Editing a nanobody against alkaline shock protein 23

A methionine near the end of a helix sat in the middle of this binding site on bacterial alkaline shock protein 23, with an alanine-rich helix and a loop nearby. The binder was a nanobody, numbered here sequentially along its chain. Every structure and outcome below was computed, and none was tested in the lab.

The target: MAKENLGNVKIEHEVLAAIAAAAAGKVSGVSRIIPGFVGGLAELFGRSAPQHSVKVTVREECLFFELAVEVLYGKDVPQLAWEVQKAVKEAVEAMTGMRVAKVDVEVRGLKVVPEKA

The starting nanobody: QVQLVESGGGPVEAGGSLRLSCAASGRTASDYDMAWFRQAPGKEREFLSVLFAFIGRASIADSVKGRFTMSRDPAKITVYLQMNGLKPEDTAVYYCAAGKMLSLRRALLPSAYDDWGQGTQVTVSS

Predicted complex (target, then binder):
Amino acid sequence: MAKENLGNVKIEHEVLAAIAAAAAGKVSGVSRIIPGFVGGLAELFGRSAPQHSVKVTVREECLFFELAVEVLYGKDVPQLAWEVQKAVKEAVEAMTGMRVAKVDVEVRGLKVVPEKA
Amino acid sequence: QVQLVESGGGPVEAGGSLRLSCAASGRTASDYDMAWFRQAPGKEREFLSVLFAFIGRASIADSVKGRFTMSRDPAKITVYLQMNGLKPEDTAVYYCAAGKMLSLRRALLPSAYDDWGQGTQVTVSS
């Protein structure tokens, strides 16, 4: 993966993806980040690496993210997607100082919570 | 604020390995970013690695990538620096440091860290 130069700091795309995944996973109502969203080859070979959970693209000093999430049943999906977008943007900009231009969030599953065990 | 205790330093032959440990204690120690720095005689402290609490991942300085790795004991507030292929130029005092909610840029700066261990000496003989 290409490294992005932040002054005298180089940031690996895998680190950017990890920040985004951590931020998305902390949003209430998100049950997990769908592994392999960007890494179709990794899934073909039966391997899933954390850096393949989120796609990161850099254009003209701006960051673009793509990720998919599984959400809890009964949540307001559009509202939750917006909260994920906000959480990712805020975390990445705070940790890196780089501008986030876009966060694409796909909801690819519902988790039904079993009745009390 | 956290209390940090390093261990695992000592003499080692060139090409050898050492694993340094840093035990953290205190309120909310698990929320801190943890880092390793080193300081050779007559030089400024050099950033080696940081483990960011927010993402649970380490970032390693290019100068030691491939030889040094940082990890954390998932059951304890202890971080490790595994050092392989040691060279005489790795001789230094190695420090553990803790800081709160560091950005990637600030994590490189000693001044960004609130708490420091006393250091452990690593001496690599040729």

The nanobody's CDR2 loop lay against the target's helices, while CDR3 reached from the target's Met95 toward Val9. Each candidate was built on the baseline, the best design up to that point, and compared with it.

The first edit was Phe54→Glu, in CDR2, where the ring had rested on the target's Ile19, Ala22, Ala23, Lys26, Ala91 and Met95. Where this edit was made, predicted affinity fell steeply, and the baseline stayed. No reliable pose emerged. Even with Lys26 nearby, a carboxylate probably cost too much to bury in so greasy a patch.

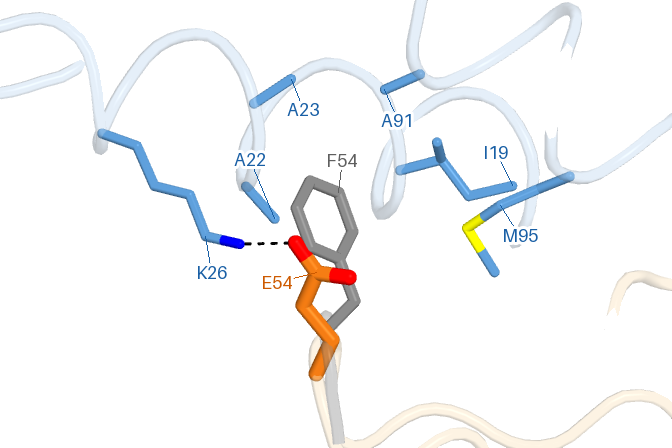
Phe54→Glu beside the target's Ile19, Ala22, Lys26 and Met95, with the old side chain gray, the new one orange and target residues blue. Only one of the repeated predictions is pictured each time, with dashes for its possible hydrogen bonds; the text follows the consensus of the predictions, so the two can differ.

The next candidate combined Phe54→Met with Leu102→Ile and Leu108→Ile in CDR3. Leu102 had grazed the target's Met95, and Leu108 had leaned on its Val9. All told, this variant was predicted to bind more weakly and was dropped. Its placement was uncertain. Methionine may have filled the patch less well than a flat ring, though any of the edits could have contributed.

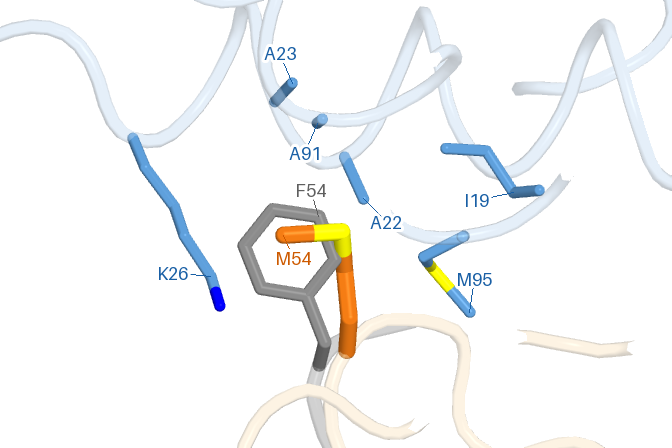
Phe54→Met among the target's Ile19, Ala22, Ala23 and Met95.

Leu108→Gly, on its own, removed the side chain that met the target's Val9. What it did, basically, was reduce predicted binding, so the leucine stayed. The model found no convincing pose. In this version of the nanobody, losing a hydrophobic contact or loosening CDR3 may have mattered.

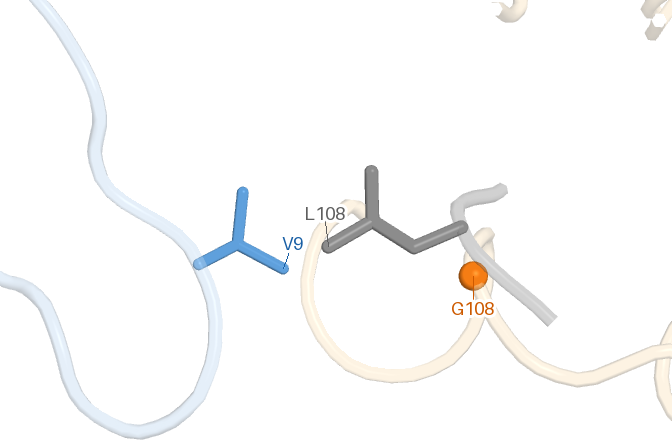
Leu108→Gly next to the target's Val9.

Phe54→Glu was then joined by Arg57→Tyr and Ser103→Gly. The old residues had touched the target's helical patch, Ala18 and Met95, respectively. With these edits, computed affinity dropped sharply, leaving the baseline in place and no trustworthy pose. Glu54 had done similar damage alone, so little could be learned about its companions.

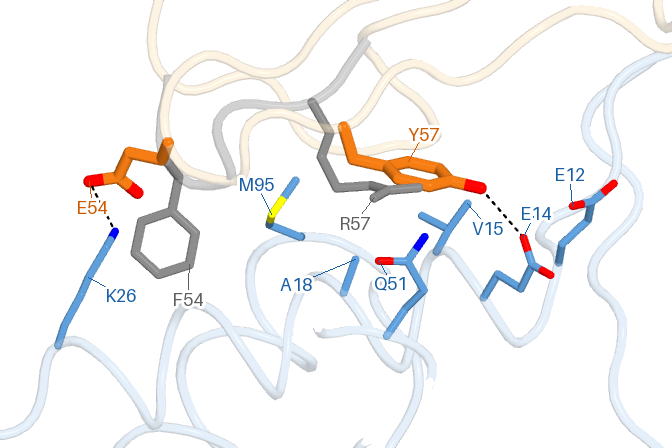
Phe54→Glu and Arg57→Tyr with the target's Glu14, Ala18, Lys26 and Met95.

Ser103→Phe replaced a small CDR3 residue tucked against the target's Met95. All told, the variant was predicted to bind far more weakly and was set aside. It had no dependable pose, and the likeliest reading was that a ring could not fit so close to the helix end.

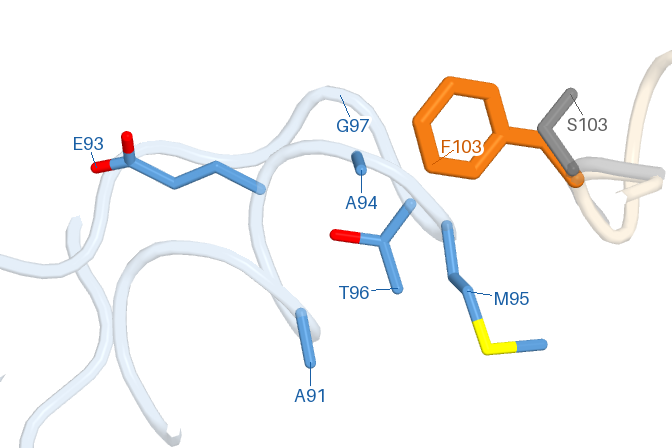
Ser103→Phe, laid onto the earlier design's pose, near the target's Ala94, Met95 and Thr96.

Next came Ser103→Gly, Leu104→Phe and Arg105→Leu. Beside the serine, Leu104 had contacted the target's Ile11, Val15 and Thr96 and made a backbone hydrogen bond with Met95, while Arg105 had only brushed Leu6, Gly7 and Met95. What the trio did was leave predicted binding about where it was, and the baseline held. Phe104 kept the leucine's contacts and added packing on Ile19 and Met95, but Gly103 only skimmed the target and Leu105 had no lasting contact. Gains and losses may have cancelled.

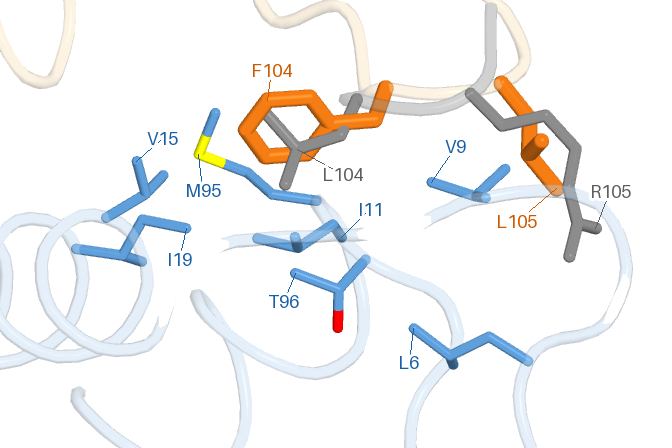
Leu104→Phe and Arg105→Leu with the target's Leu6, Ile11, Val15 and Met95.

Another candidate carried Phe52→Tyr, Leu104→Val and Leu108→Phe. Phe52, in CDR2, had pressed on the target's Met95, and the leucines had covered its Ile11, Val15, Thr96 and Val9. Where these edits were made, modelled affinity declined, and none was kept. The pose was unresolved. Valine may have been too short for position 104, but its effect could not be separated from the others.

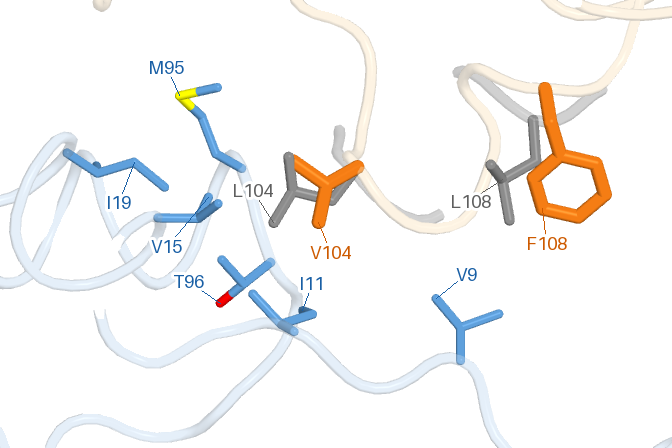
Leu104→Val and Leu108→Phe near the target's Val9, Ile11 and Val15.

Leu104→Tyr changed only the residue lying on the target's Ile11, Val15 and Thr96. All told, this variant was predicted to bind more strongly, and it became the baseline. Tyr104 kept the backbone hydrogen bond with Met95 and lay across Val9, Ile11, Val15 and Met95, giving up Thr96. Its longer, flatter side chain plausibly bridged the target's loop and helices better.

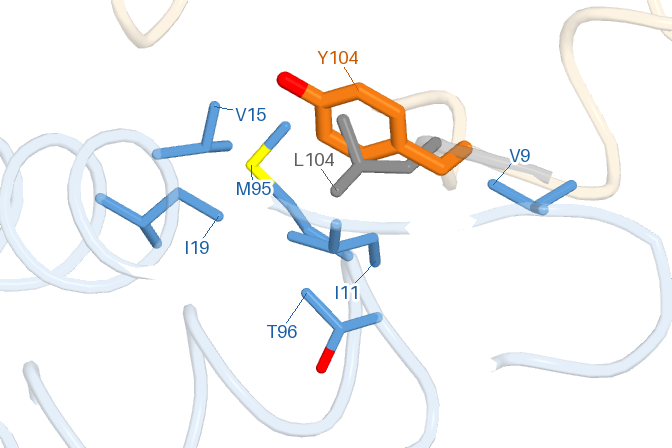
Leu104→Tyr among the target's Val9, Ile11, Val15 and Met95.

On that baseline came Phe52→Met, Arg105→Ser and Leu108→Gly. Phe52 had rested on the target's Met95, Arg105 had now been hydrogen-bonded to the backbone of Leu6, and Leu108 had only just reached Val9. What these edits did was cut predicted binding severely, and they were discarded. No credible pose remained. Losing the arginine's hold on the target's loop was one possible cause.

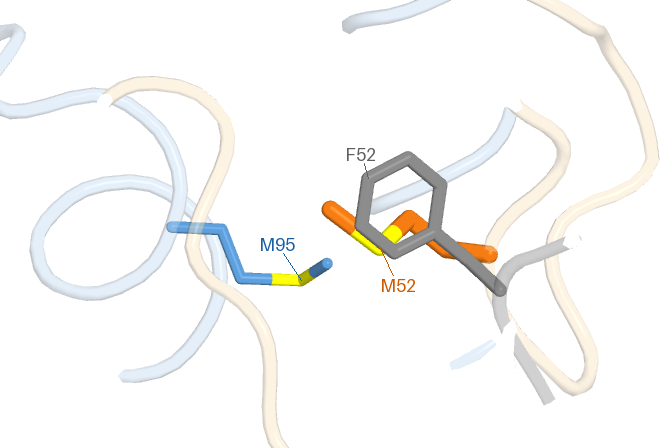
Phe52→Met beside the target's Met95.

Phe54→Trp and Leu102→Gln altered the ring in the helical patch and the leucine at the fringe of the target's Met95. With both made, predicted affinity plunged, and the baseline was unchanged. The nanobody shifted: Trp54 kept Ala22, Ala23, Lys26 and Met95 but lost Ile19 and Ala91, and Gln102 remained marginal. The binder's Phe47 picked up the target's Val9, and its Asp62 met Asn8 and Lys10, without making up the difference. The larger ring may have been unable to seat properly.

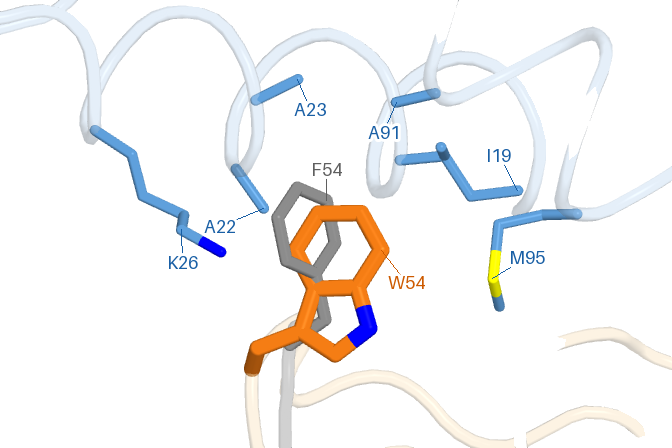
Phe54→Trp with the target's Ile19, Ala22, Ala23, Ala91 and Met95.

Arg57→Leu and Arg105→Ser removed two arginines, one skimming the target's Val15 and Ala18, the other bonded to its Leu6 backbone. All told, the variant was expected to bind more weakly and was not kept. Leu57 made the same faint contacts, whereas Ser105 had no stable partner. That pointed toward the lost hydrogen bond, without proving it.

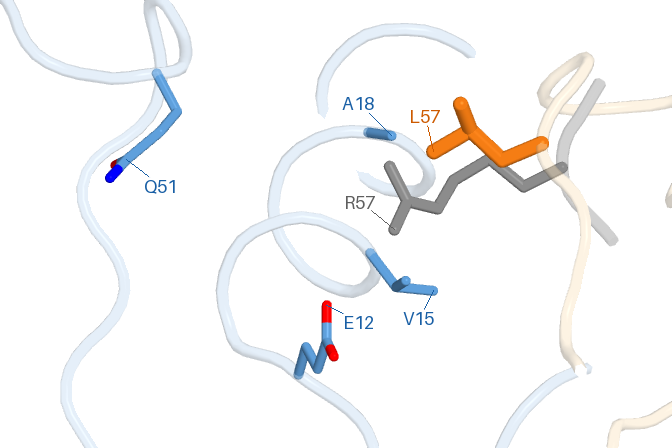
Arg57→Leu near the target's Val15 and Ala18.

Phe54→Ile, Tyr104→His and Arg105→Val together changed the residues holding the target's helical patch, its Val9–Ile11–Val15 surface and its Leu6 backbone. What they did, basically, was reduce predicted binding drastically, so the baseline stood. The complex could not be placed with confidence. Shrinking both aromatic residues while removing a hydrogen bond donor probably weakened several footholds at once.

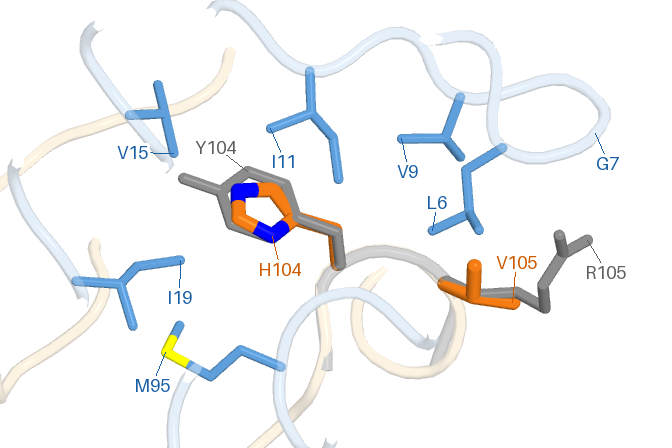
Tyr104→His and Arg105→Val, laid onto the earlier design's pose, near the target's Leu6, Val9, Val15 and Met95.

Met34→Ile in CDR1 and Gly56→Asp in CDR2 involved residues with no regular target contact. Where these edits were made, predicted affinity climbed, and both entered the baseline. Neither new residue held the target either, so contacts did not explain the gain. An effect on the shape of the nanobody's loops was only a guess.

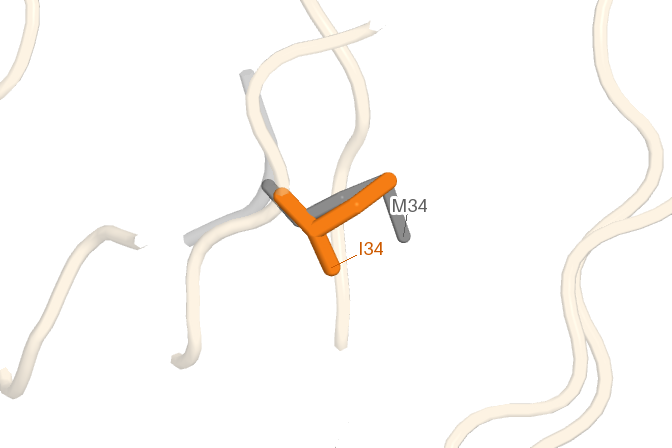
Met34→Ile, with no target residue close enough to be drawn.

Ser103→Val and Tyr104→Phe followed. The serine had sat against the target's Met95, and the tyrosine against Val15 and Met95, with its backbone bond intact. All told, this variant was computed to bind much more weakly and was dropped. It lacked a reliable pose. Since Phe104 had been tolerated beside Gly103, crowding by the branched valine seemed the likelier cause, though the lost hydroxyls could have mattered too.

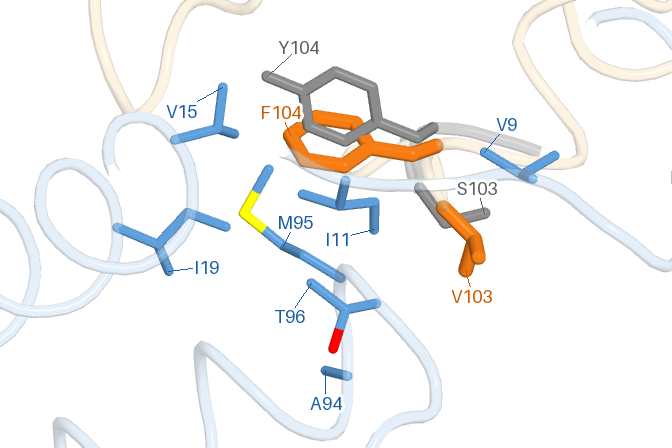
Ser103→Val and Tyr104→Phe with the target's Val15, Ala94 and Met95.

Phe52→Met, Arg57→Leu and Leu108→Gly were then combined. In this baseline, Phe52 had touched the target's Met95, Arg57 had formed a salt bridge with Glu14, and Leu108 had lost steady contact. What the combination did was boost predicted binding, making it the new baseline. Met52 stayed on Met95, Leu57 settled against Glu14 and Val15, and Gly108 made a backbone hydrogen bond with Gly7. Elsewhere, the binder's Phe47 met Val9, Lys65 paired with Glu12, and Ser103 bonded to the Met95 backbone.

Each of these edits had appeared in a weaker candidate, so context evidently mattered. With Arg105 retained and Leu108 no longer in use, glycine may have let CDR3 approach the target's loop, but no single edit could be credited.

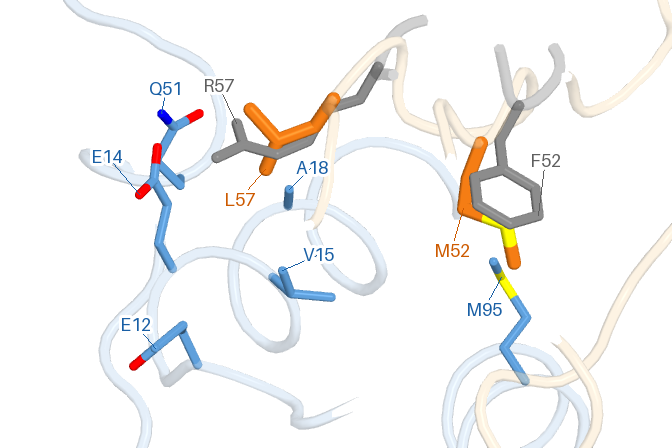
Arg57→Leu and Phe52→Met with the target's Glu14, Val15 and Met95.

Leu57→Gly, Tyr104→Leu and Arg106→Lys came next. Leu57 had covered the target's Glu14 and Val15, and Arg106 had grazed Gly7. Tyr104 had spanned Val9, Ile11, Val15 and Met95, with backbone bonds to Val9 and Met95. Where these edits were made, predicted affinity fell a long way, and the baseline remained. No clear pose was found. Trimming both side chains around Val15 probably hurt, consistent with the earlier preference for tyrosine over leucine.

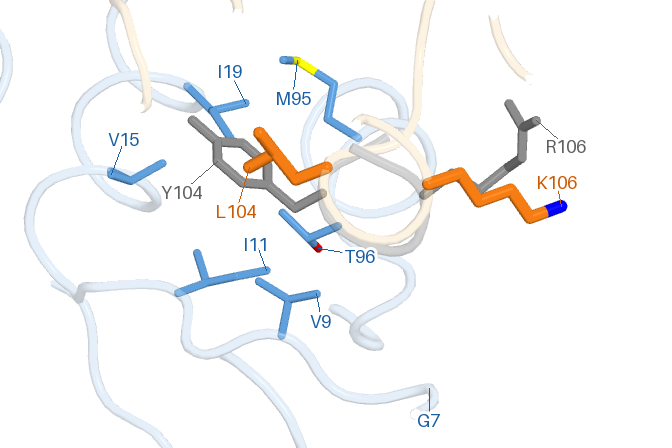
Tyr104→Leu and Arg106→Lys near the target's Gly7, Val9, Val15 and Met95.

The best design overall carried Met34→Ile, Phe52→Met, Gly56→Asp, Arg57→Leu, Leu104→Tyr and Leu108→Gly. It was predicted to bind far better than the starting nanobody, although its modelled interface was only moderately certain.

The final nanobody: QVQLVESGGGPVEAGGSLRLSCAASGRTASDYDIAWFRQAPGKEREFLSVLMAFIDLASIADSVKGRFTMSRDPAKITVYLQMNGLKPEDTAVYYCAAGKMLSYRRAGLPSAYDDWGQGTQVTVSS

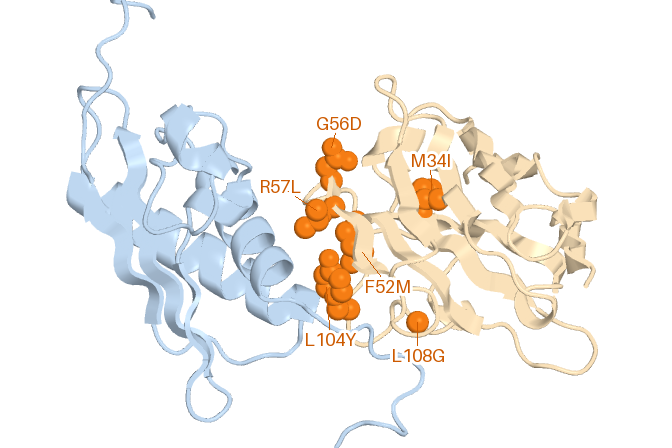
The final complex, with the target pale blue, the binder pale orange and side chains that differ from the start shown as orange spheres.

For this target, the predictions favored two aromatic anchors around its Met95: the binder's Phe54 in the patch formed by Ile19, Ala22, Ala23 and Ala91, and Tyr104 across Val9, Ile11 and Val15. Hydrophobic residues at binder positions 52, 55 and 57 flanked them, and Lys65 offered a charge partner to the target's Glu12. The models also favored a small residue at 103, arginine at 105, and a CDR3 backbone able to hydrogen-bond with the target's Gly7, Asn8 and Val9, with glycine at 108 suiting only the later setting. The clearest things to avoid were a negative charge at 54 and bulk at 103. Every candidate that replaced Phe54, or put something smaller than an aromatic six-membered ring in place of Tyr104, was predicted to bind more weakly, though most carried other edits as well.